Biochemist: The target is superoxide dismutase: MSKSTFEVHWGKHHRTYVNNLNNQIQGKDLESKSLEEIVKATWNGGSPSPEFNNAAQSWNHKFFWHSMKPGGGGEPSGELKSAIEKDFGSIEDFKKEFSTAGATQFGSGWAWLVKDGDKLKVIKTPNAETPLASGAGVPLLTMDVWEHAYYLDVQNRRPDYIKTFLGELVNWDAVAERFASA

The starting minibinder is: MTAAEKFIVGTLVSFAESLEDGSDPLSASFVLEDVDDMIEVFGYENLSDEVKEIVEDFYEKYR

Here is the predicted structure of the unmutated complex.
Amino acid sequence: MSKSTFEVHWGKHHRTYVNNLNNQIQGKDLESKSLEEIVKATWNGGSPSPEFNNAAQSWNHKFFWHSMKPGGGGEPSGELKSAIEKDFGSIEDFKKEFSTAGATQFGSGWAWLVKDGDKLKVIKTPNAETPLASGAGVPLLTMDVWEHAYYLDVQNRRPDYIKTFLGELVNWDAVAERFASA
Amino acid sequence: MTAAEKFIVGTLVSFAESLEDGSDPLSASFVLEDVDDMIEVFGYENLSDEVKEIVEDFYEKYR
Repeated sequence: MSKSTFEVHWGKHHRTYVNNLNNQIQGKDLESKSLEEIVKATWNGGSPSPEFNNAAQSWNHKFFWHSMKPGGGGEPSGELKSAIEKDFGSIEDFKKEFSTAGATQFGSGWAWLVKDGDKLKVIKTPNAETPLASGAGVPLLTMDVWEHAYYLDVQNRRPDYIKTFLGELVNWDAVAERFASA
Repeated sequence: MTAAEKFIVGTLVSFAESLEDGSDPLSASFVLEDVDDMIEVFGYENLSDEVKEIVEDFYEKYR
């Protein structure tokens, strides 16, 4: 039954991460929680529950896509720019540190800009791990190196991807909005 | 192609290679949802006809 049920839903389309997560949380306390609440509740201090991978990957990927826009890139402005310059020295130095985090994350993972108290930091995380759950900082920007890094490392495409992400895709207005709310 | 279109095509190529490798059945589920979210953010209507065809061919093959 469960295999044939999944094959029917899978064989037509898979519509959202939420459908898989909903199957895992059906009839549990988590069912009444938001996606962010589920991610936080299932991390368990680094000993994640079975639901964590689907919840966190759903959240991480949606956060990633909304970190970008057509015709993005360039530089931050306003208070976000000032904060980056204060904590990294320059926008160029921030971009170098972020690029290094993305390039050096071994295997599947993410590079992040986070706000930890009054400080901006660059971190990297493996697999589905996320600062949303660990408390390493409030996430402001992420870059997915999971799909590209796992299968494209040998092709030297990762540096071009990172350059394009920072130069032409980042939605700095979205990052600034997150910064103002952090 | 625009930078966004190059990113979309490069992402689809990477996803196709992952799916053909067969190393992670759960990746297939994530890949299709990721493609949906990616196309929503960038806007299907904003893509050139060439890139629209690539996106449609990807869906036809892996959906």

Structural biologist: All structures and binding effects here are computed, not measured, and may be mistaken.

Biochemist: Is F7E favourable or unfavourable for binding?

Structural biologist: Unfavourable, by prediction. In helix 1, binder Phe7 nestles among the target's Phe64, Trp65, Met68, Tyr161 and Leu169. With glutamate, the binder cannot be placed reliably, probably because a charge suits this hydrophobic pocket poorly. The starting design remains our template, the best so far.

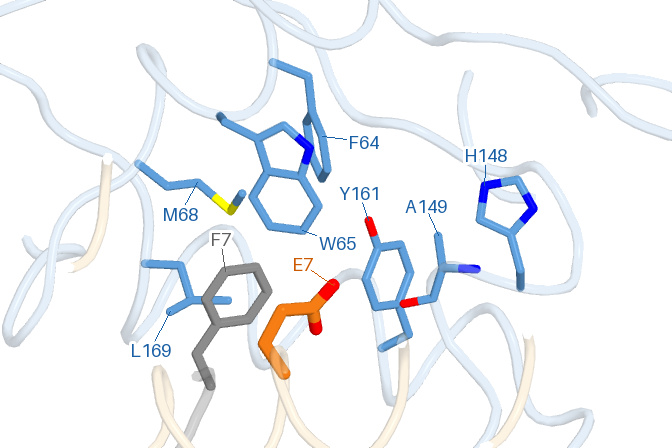
F7E, with the old side chain gray, the new one orange and target residues, including Phe64, Trp65 and Tyr161, blue. Here and below, any dashes link polar atoms that lie close in one sampled model; the text goes by what most predictions agree on, which may be fewer bonds.

Biochemist: What is the expected outcome of E33D?

Structural biologist: Likely improved binding. In helix 2, binder Glu33 rests against target Thr16 and Tyr17. Aspartate instead hydrogen-bonds to the backbone of target His14 and Tyr17, suggesting that the shorter side chain positions its carboxylate better. This variant becomes the template.

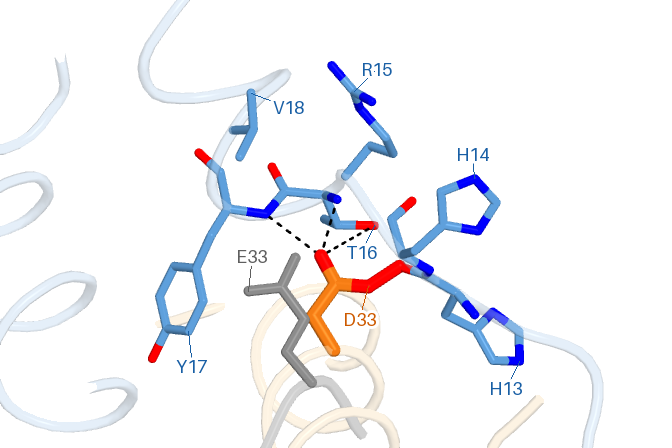
E33D beside target His14, Thr16 and Tyr17.

Biochemist: If we make V13R and V55A, do we lose affinity?

Structural biologist: No, predicted affinity is kept. Binder Val13 contacts target Tyr151 and Leu152, whereas arginine finds no lasting partner. Position 55, in helix 3, has none before or after. Packing gained elsewhere, including binder Phe42 against target Leu169, may compensate. The template stays.

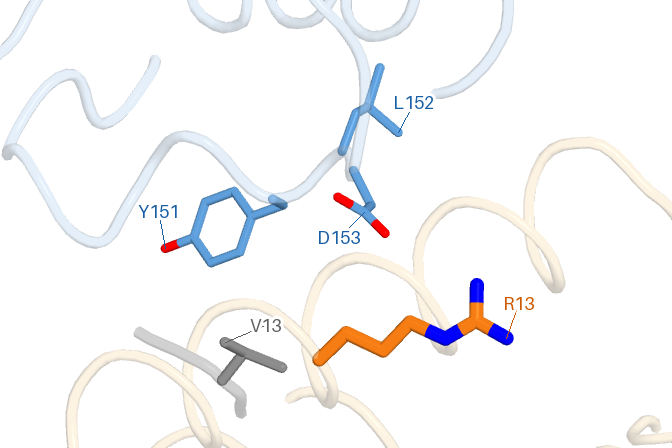
V13R near target Tyr151, Leu152 and Asp153.

Biochemist: Do F30A and D33E make the binder stickier?

Structural biologist: No, it is predicted to be less sticky, and its placement becomes uncertain. The mutations remove a ring that lay against target Tyr17 and undo the helpful aspartate. Either could contribute, and neither is kept.

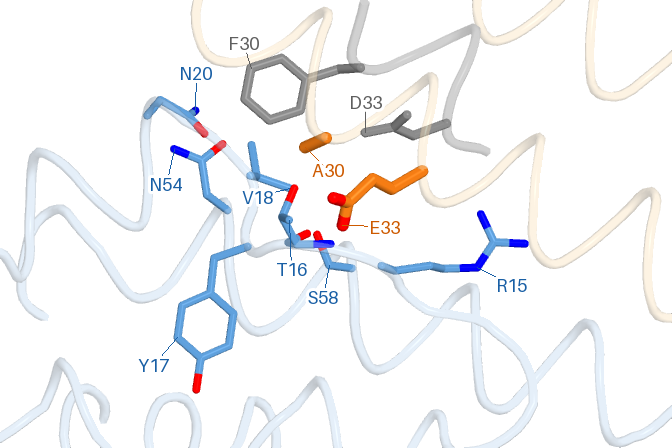
F30A and D33E with target Thr16, Tyr17 and Ser58.

Biochemist: Following S14G and I39L, how does the binder compare with the template?

Structural biologist: It is predicted to bind far better and becomes the template. Binder Gly14 gives up serine's hydrogen bond to the target His148 backbone, while binder Leu39 grazes target Phe6, where isoleucine had no stable contact. Elsewhere, binder Asp24 gains packing with target Trp146 and a hydrogen bond to His148, and binder Thr11 meets target Trp65. Glycine may let the binder settle differently, but neither mutation can be credited alone.

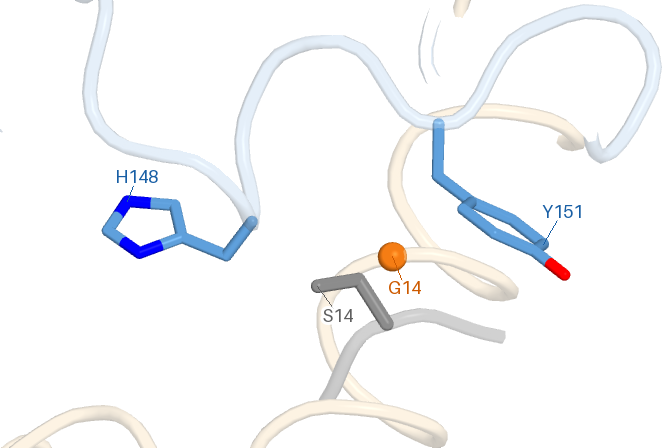
S14G beside target His148 and Tyr151.

Biochemist: Is it correct to say that V55A alone outperforms this template?

Structural biologist: No, it underperforms in the predictions and is dropped. Binder Val55 now touches target Phe6, and alanine loses that contact. This may explain why the mutation seemed harmless earlier, when valine had no partner to lose.

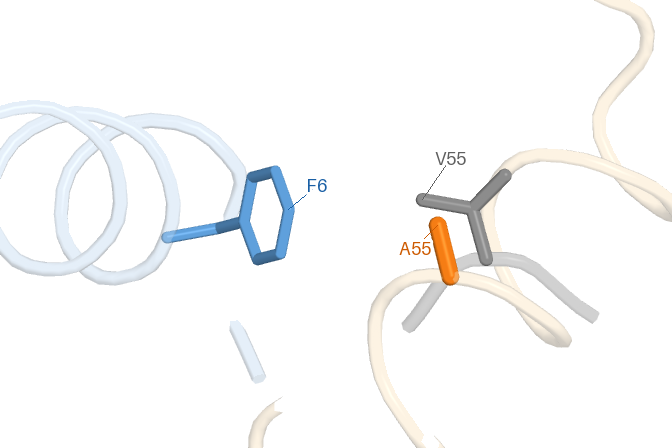
V55A near target Phe6.

Biochemist: Is F30T favourable or unfavourable?

Structural biologist: Strongly unfavourable, as modelled. Binder Phe30 spans target Tyr17, Gln57, Ser58 and His61, while threonine reaches only Tyr17. A small, branched side chain apparently cannot cover the same surface, so phenylalanine stays.

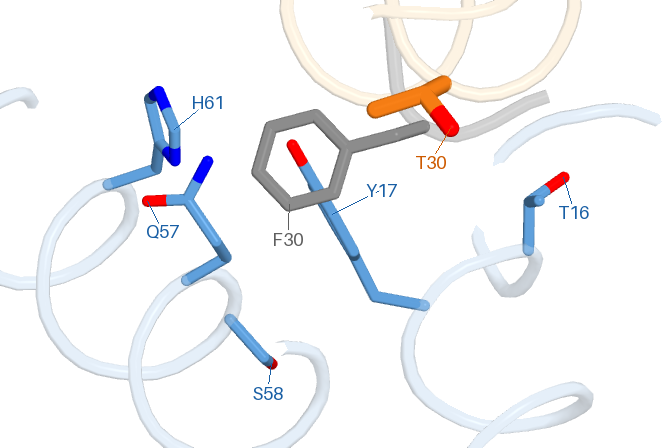
F30T with target Tyr17, Gln57, Ser58 and His61.

Biochemist: What should we expect from E17R, D34N and E53Q?

Structural biologist: Binding is likely improved, and all three enter the template. Binder Arg17 keeps the contact with target Tyr151 and adds a salt bridge to Glu147, which glutamate could not make. Binder Asn34 still lies against target His61 and Trp65, retaining the hydrogen bond only to Trp65. Position 53 stays off the interface. The new charge pair is a plausible cause, though it is not isolated.

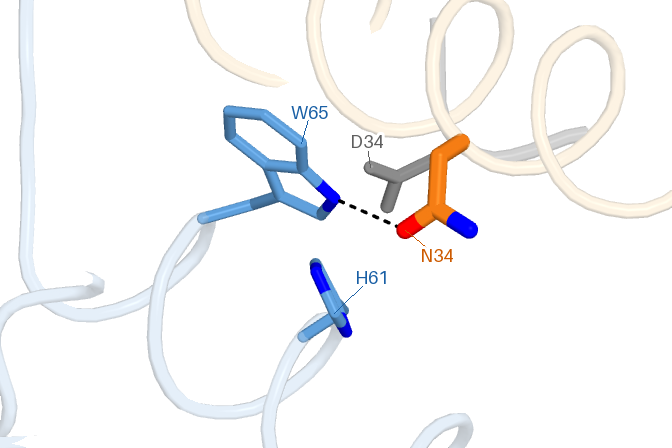
D34N beside target His61 and Trp65.

Biochemist: Does F42N cost us affinity?

Structural biologist: Yes, computed affinity falls sharply. In helix 2, binder Phe42 covers target Met68, Lys69, Pro70 and Leu169. Asparagine only skims this patch and misses Leu169, probably being too small and polar for it. The template keeps phenylalanine.

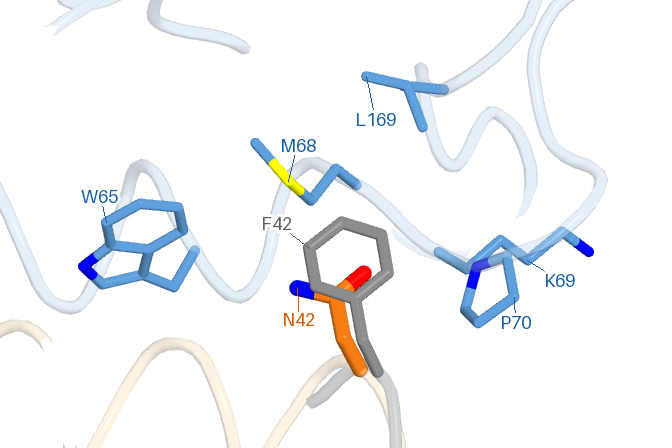
F42N with target Met68, Lys69, Pro70 and Leu169.

Biochemist: Is the binder stickier with S23T, D24E and F30A?

Structural biologist: No, much less sticky by prediction, so none is kept. In the binder's loop, Thr23 loses serine's faint contact with target Glu147. Binder Glu24 still hydrogen-bonds to the target His148 side chain but lets go of its backbone and of Trp146. Binder Ala30 loses target Gln57 and His61. That echoes F30T, although the loop mutations may share the blame.

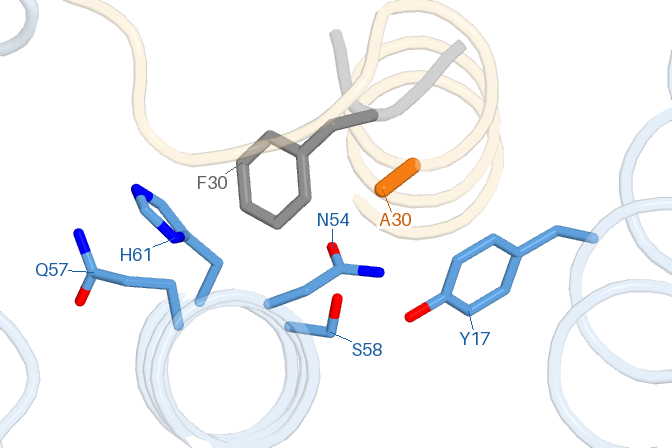
F30A with target Tyr17, Gln57 and His61.

Biochemist: After N34R, how does binding compare?

Structural biologist: It is modelled as far worse. Binder Asn34 fits against target His61 and Trp65. Arginine reaches to target Ser58 and makes a hydrogen bond there, but packing with Trp65 is lost and the binder shifts. The site seems too confined for so long a side chain, and asparagine stays.

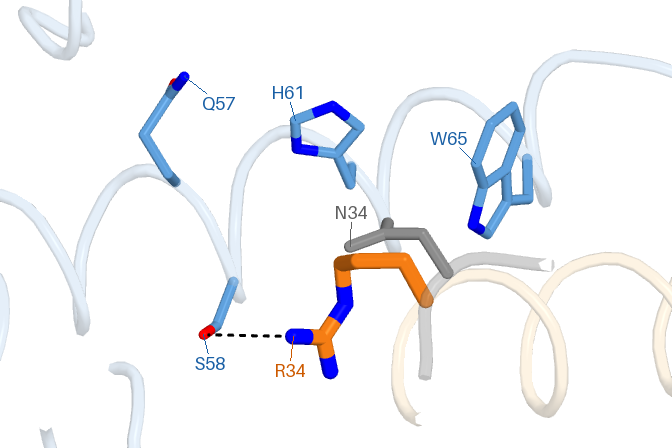
N34R among target Ser58, His61 and Trp65.

Biochemist: Would the variant with F7D, E45F and Y59F outperform the template?

Structural biologist: No, it is predicted to underperform badly and is set aside. In the template, binder Phe7 fills its pocket, Glu45 touches target Lys3, and binder Tyr59 meets target Trp10. The variant has no dependable bound arrangement from which to read contacts. As with F7E, I suspect the charge in a hydrophobic pocket, but the other mutations could matter too.

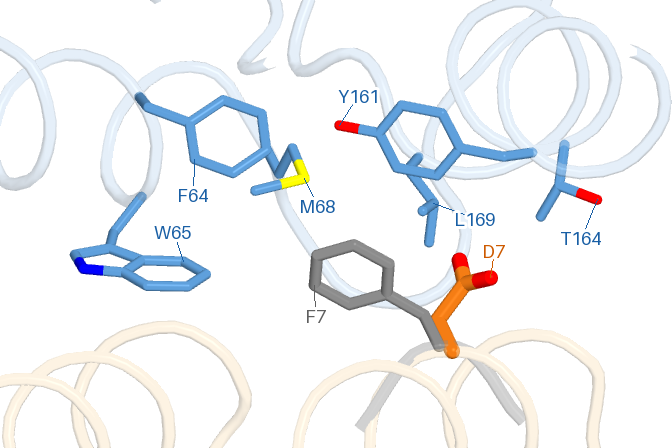
F7D, with the variant laid onto the template's pose, among target Phe64, Trp65, Met68 and Tyr161.

Biochemist: Are D37E and M38L together favourable or unfavourable?

Structural biologist: Very unfavourable in the predictions, so the template stands. Binder Asp37 forms a salt bridge with target Arg15, whereas glutamate turns to target Lys62 and His66. Binder Leu38 contacts target Trp65, as methionine did. These exchanges do not clearly explain so large a drop.

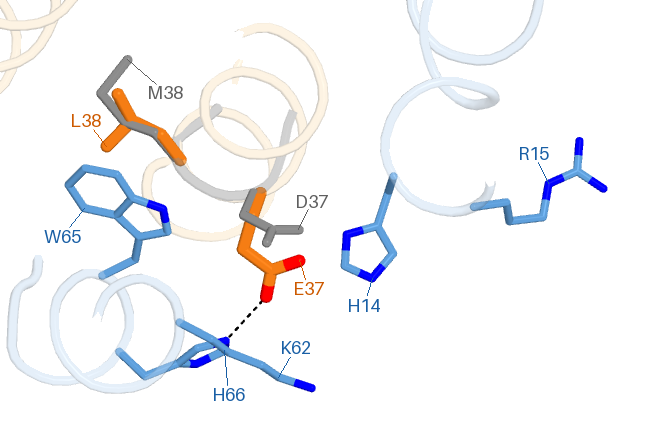
D37E and M38L with target Arg15, Lys62, Trp65 and His66.

Biochemist: What is the expected effect of F30D?

Structural biologist: Binding is likely to be severely impaired. Aspartate keeps contact with target Tyr17 but loses Gln57 and His61, as threonine and alanine did. The shared problem appears to be the missing ring, which the template retains.

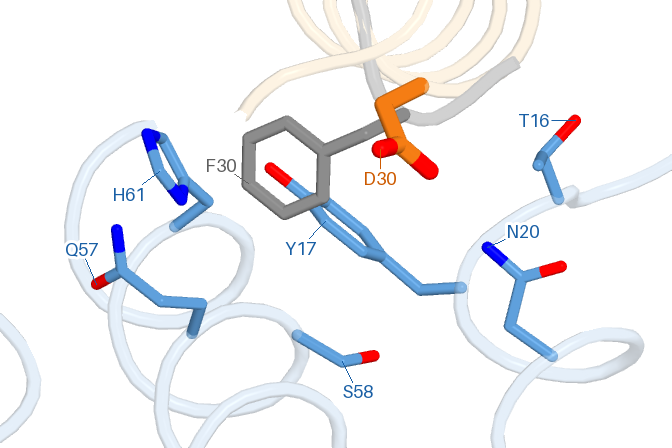
F30D near target Tyr17, Gln57 and His61.

Biochemist: If we make S29E, does affinity fall?

Structural biologist: No, it is predicted to hold. Binder Ser29 sits against target Thr16 and Tyr17, while glutamate merely brushes Thr16. Those contacts seem to contribute little. With no clear gain, the template is unchanged.

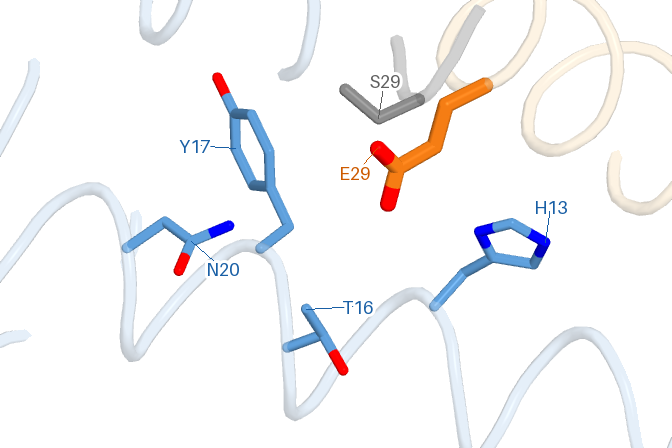
S29E beside target Thr16, Tyr17 and Asn20.

Biochemist: Do S23R and S27W make it stickier?

Structural biologist: No, far less sticky as computed, and both are discarded. Binder Arg23 loses serine's light touch on target Glu147, and position 27 trades a glancing contact with target Tyr17 for one with His148. Nearby, binder Asp24 loses its hydrogen bonds to target His148, and binder Pro25 leaves target Trp146. The added bulk may displace the loop.

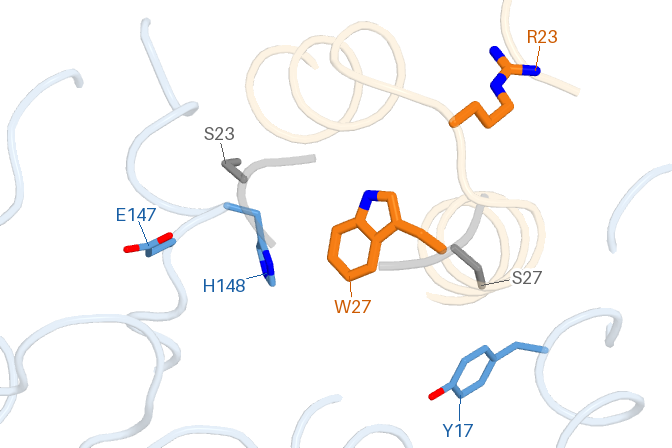
S23R and S27W with target Tyr17, Glu147 and His148.

Biochemist: With A4E and D37Q, how does the binder compare?

Structural biologist: It is expected to bind comparably, so the template stays. Binder Glu4 touches target Pro70, as alanine did. Binder Gln37 stays against target Trp65 but forfeits the Arg15 salt bridge. That bridge therefore looks dispensable, and its loss alone is unlikely to explain the result for D37E with M38L.

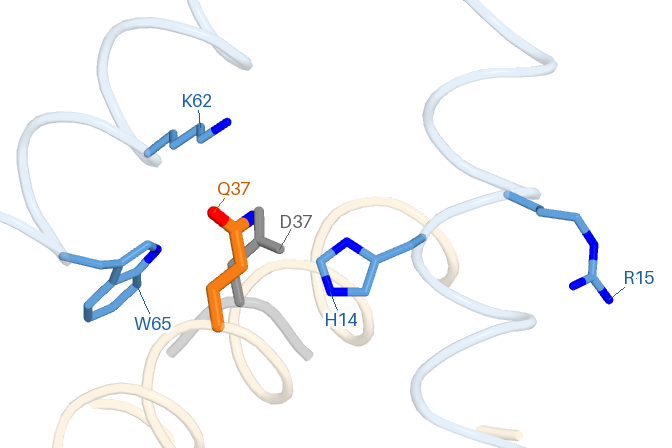
D37Q near target Arg15, Lys62 and Trp65.

Biochemist: Which design comes out best overall?

Structural biologist: The one carrying S14G, E17R, E33D, D34N, I39L and E53Q. It has a confidently modelled interface and is predicted to bind far better than the start: MTAAEKFIVGTLVGFARSLEDGSDPLSASFVLDNVDDMLEVFGYENLSDEVKQIVEDFYEKYR

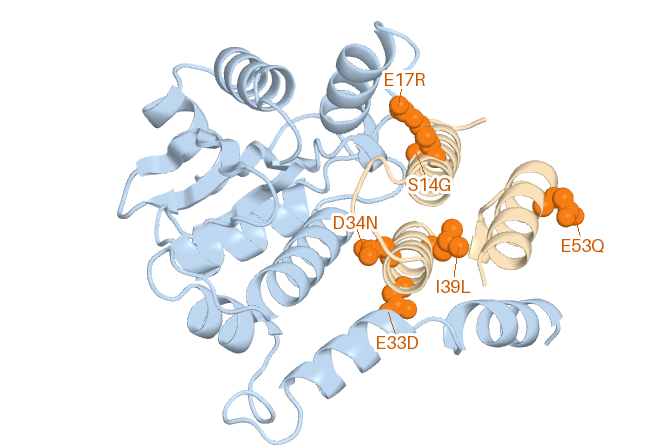
The whole final complex, with the target pale blue, the binder pale orange and side chains that differ from the start as orange spheres.

Biochemist: What does this target want from a binder?

Structural biologist: The predictions favor large hydrophobic anchors: binder Phe7 in the pocket around target Phe64 and Trp65, binder Phe30 across target Tyr17, Gln57 and His61, and binder Phe42 over target Met68, Pro70 and Leu169.

Around these, they favor short polar side chains: binder Asp33 against the target backbone near Tyr17, binder Asn34 beside target Trp65, and binder Asp24 at target His148. Binder Gly14 with Leu39, and Arg17 facing target Glu147, belong to improved variants, though their separate effects are unknown. Binder Val55 is also worth keeping.

They disfavor acidic residues at binder position 7, small or polar replacements at 30 and 42, arginine at 34, added bulk in the loop at 23 and 27, and Glu37 combined with Leu38. Binder positions 4, 13 and 29 appear more forgiving.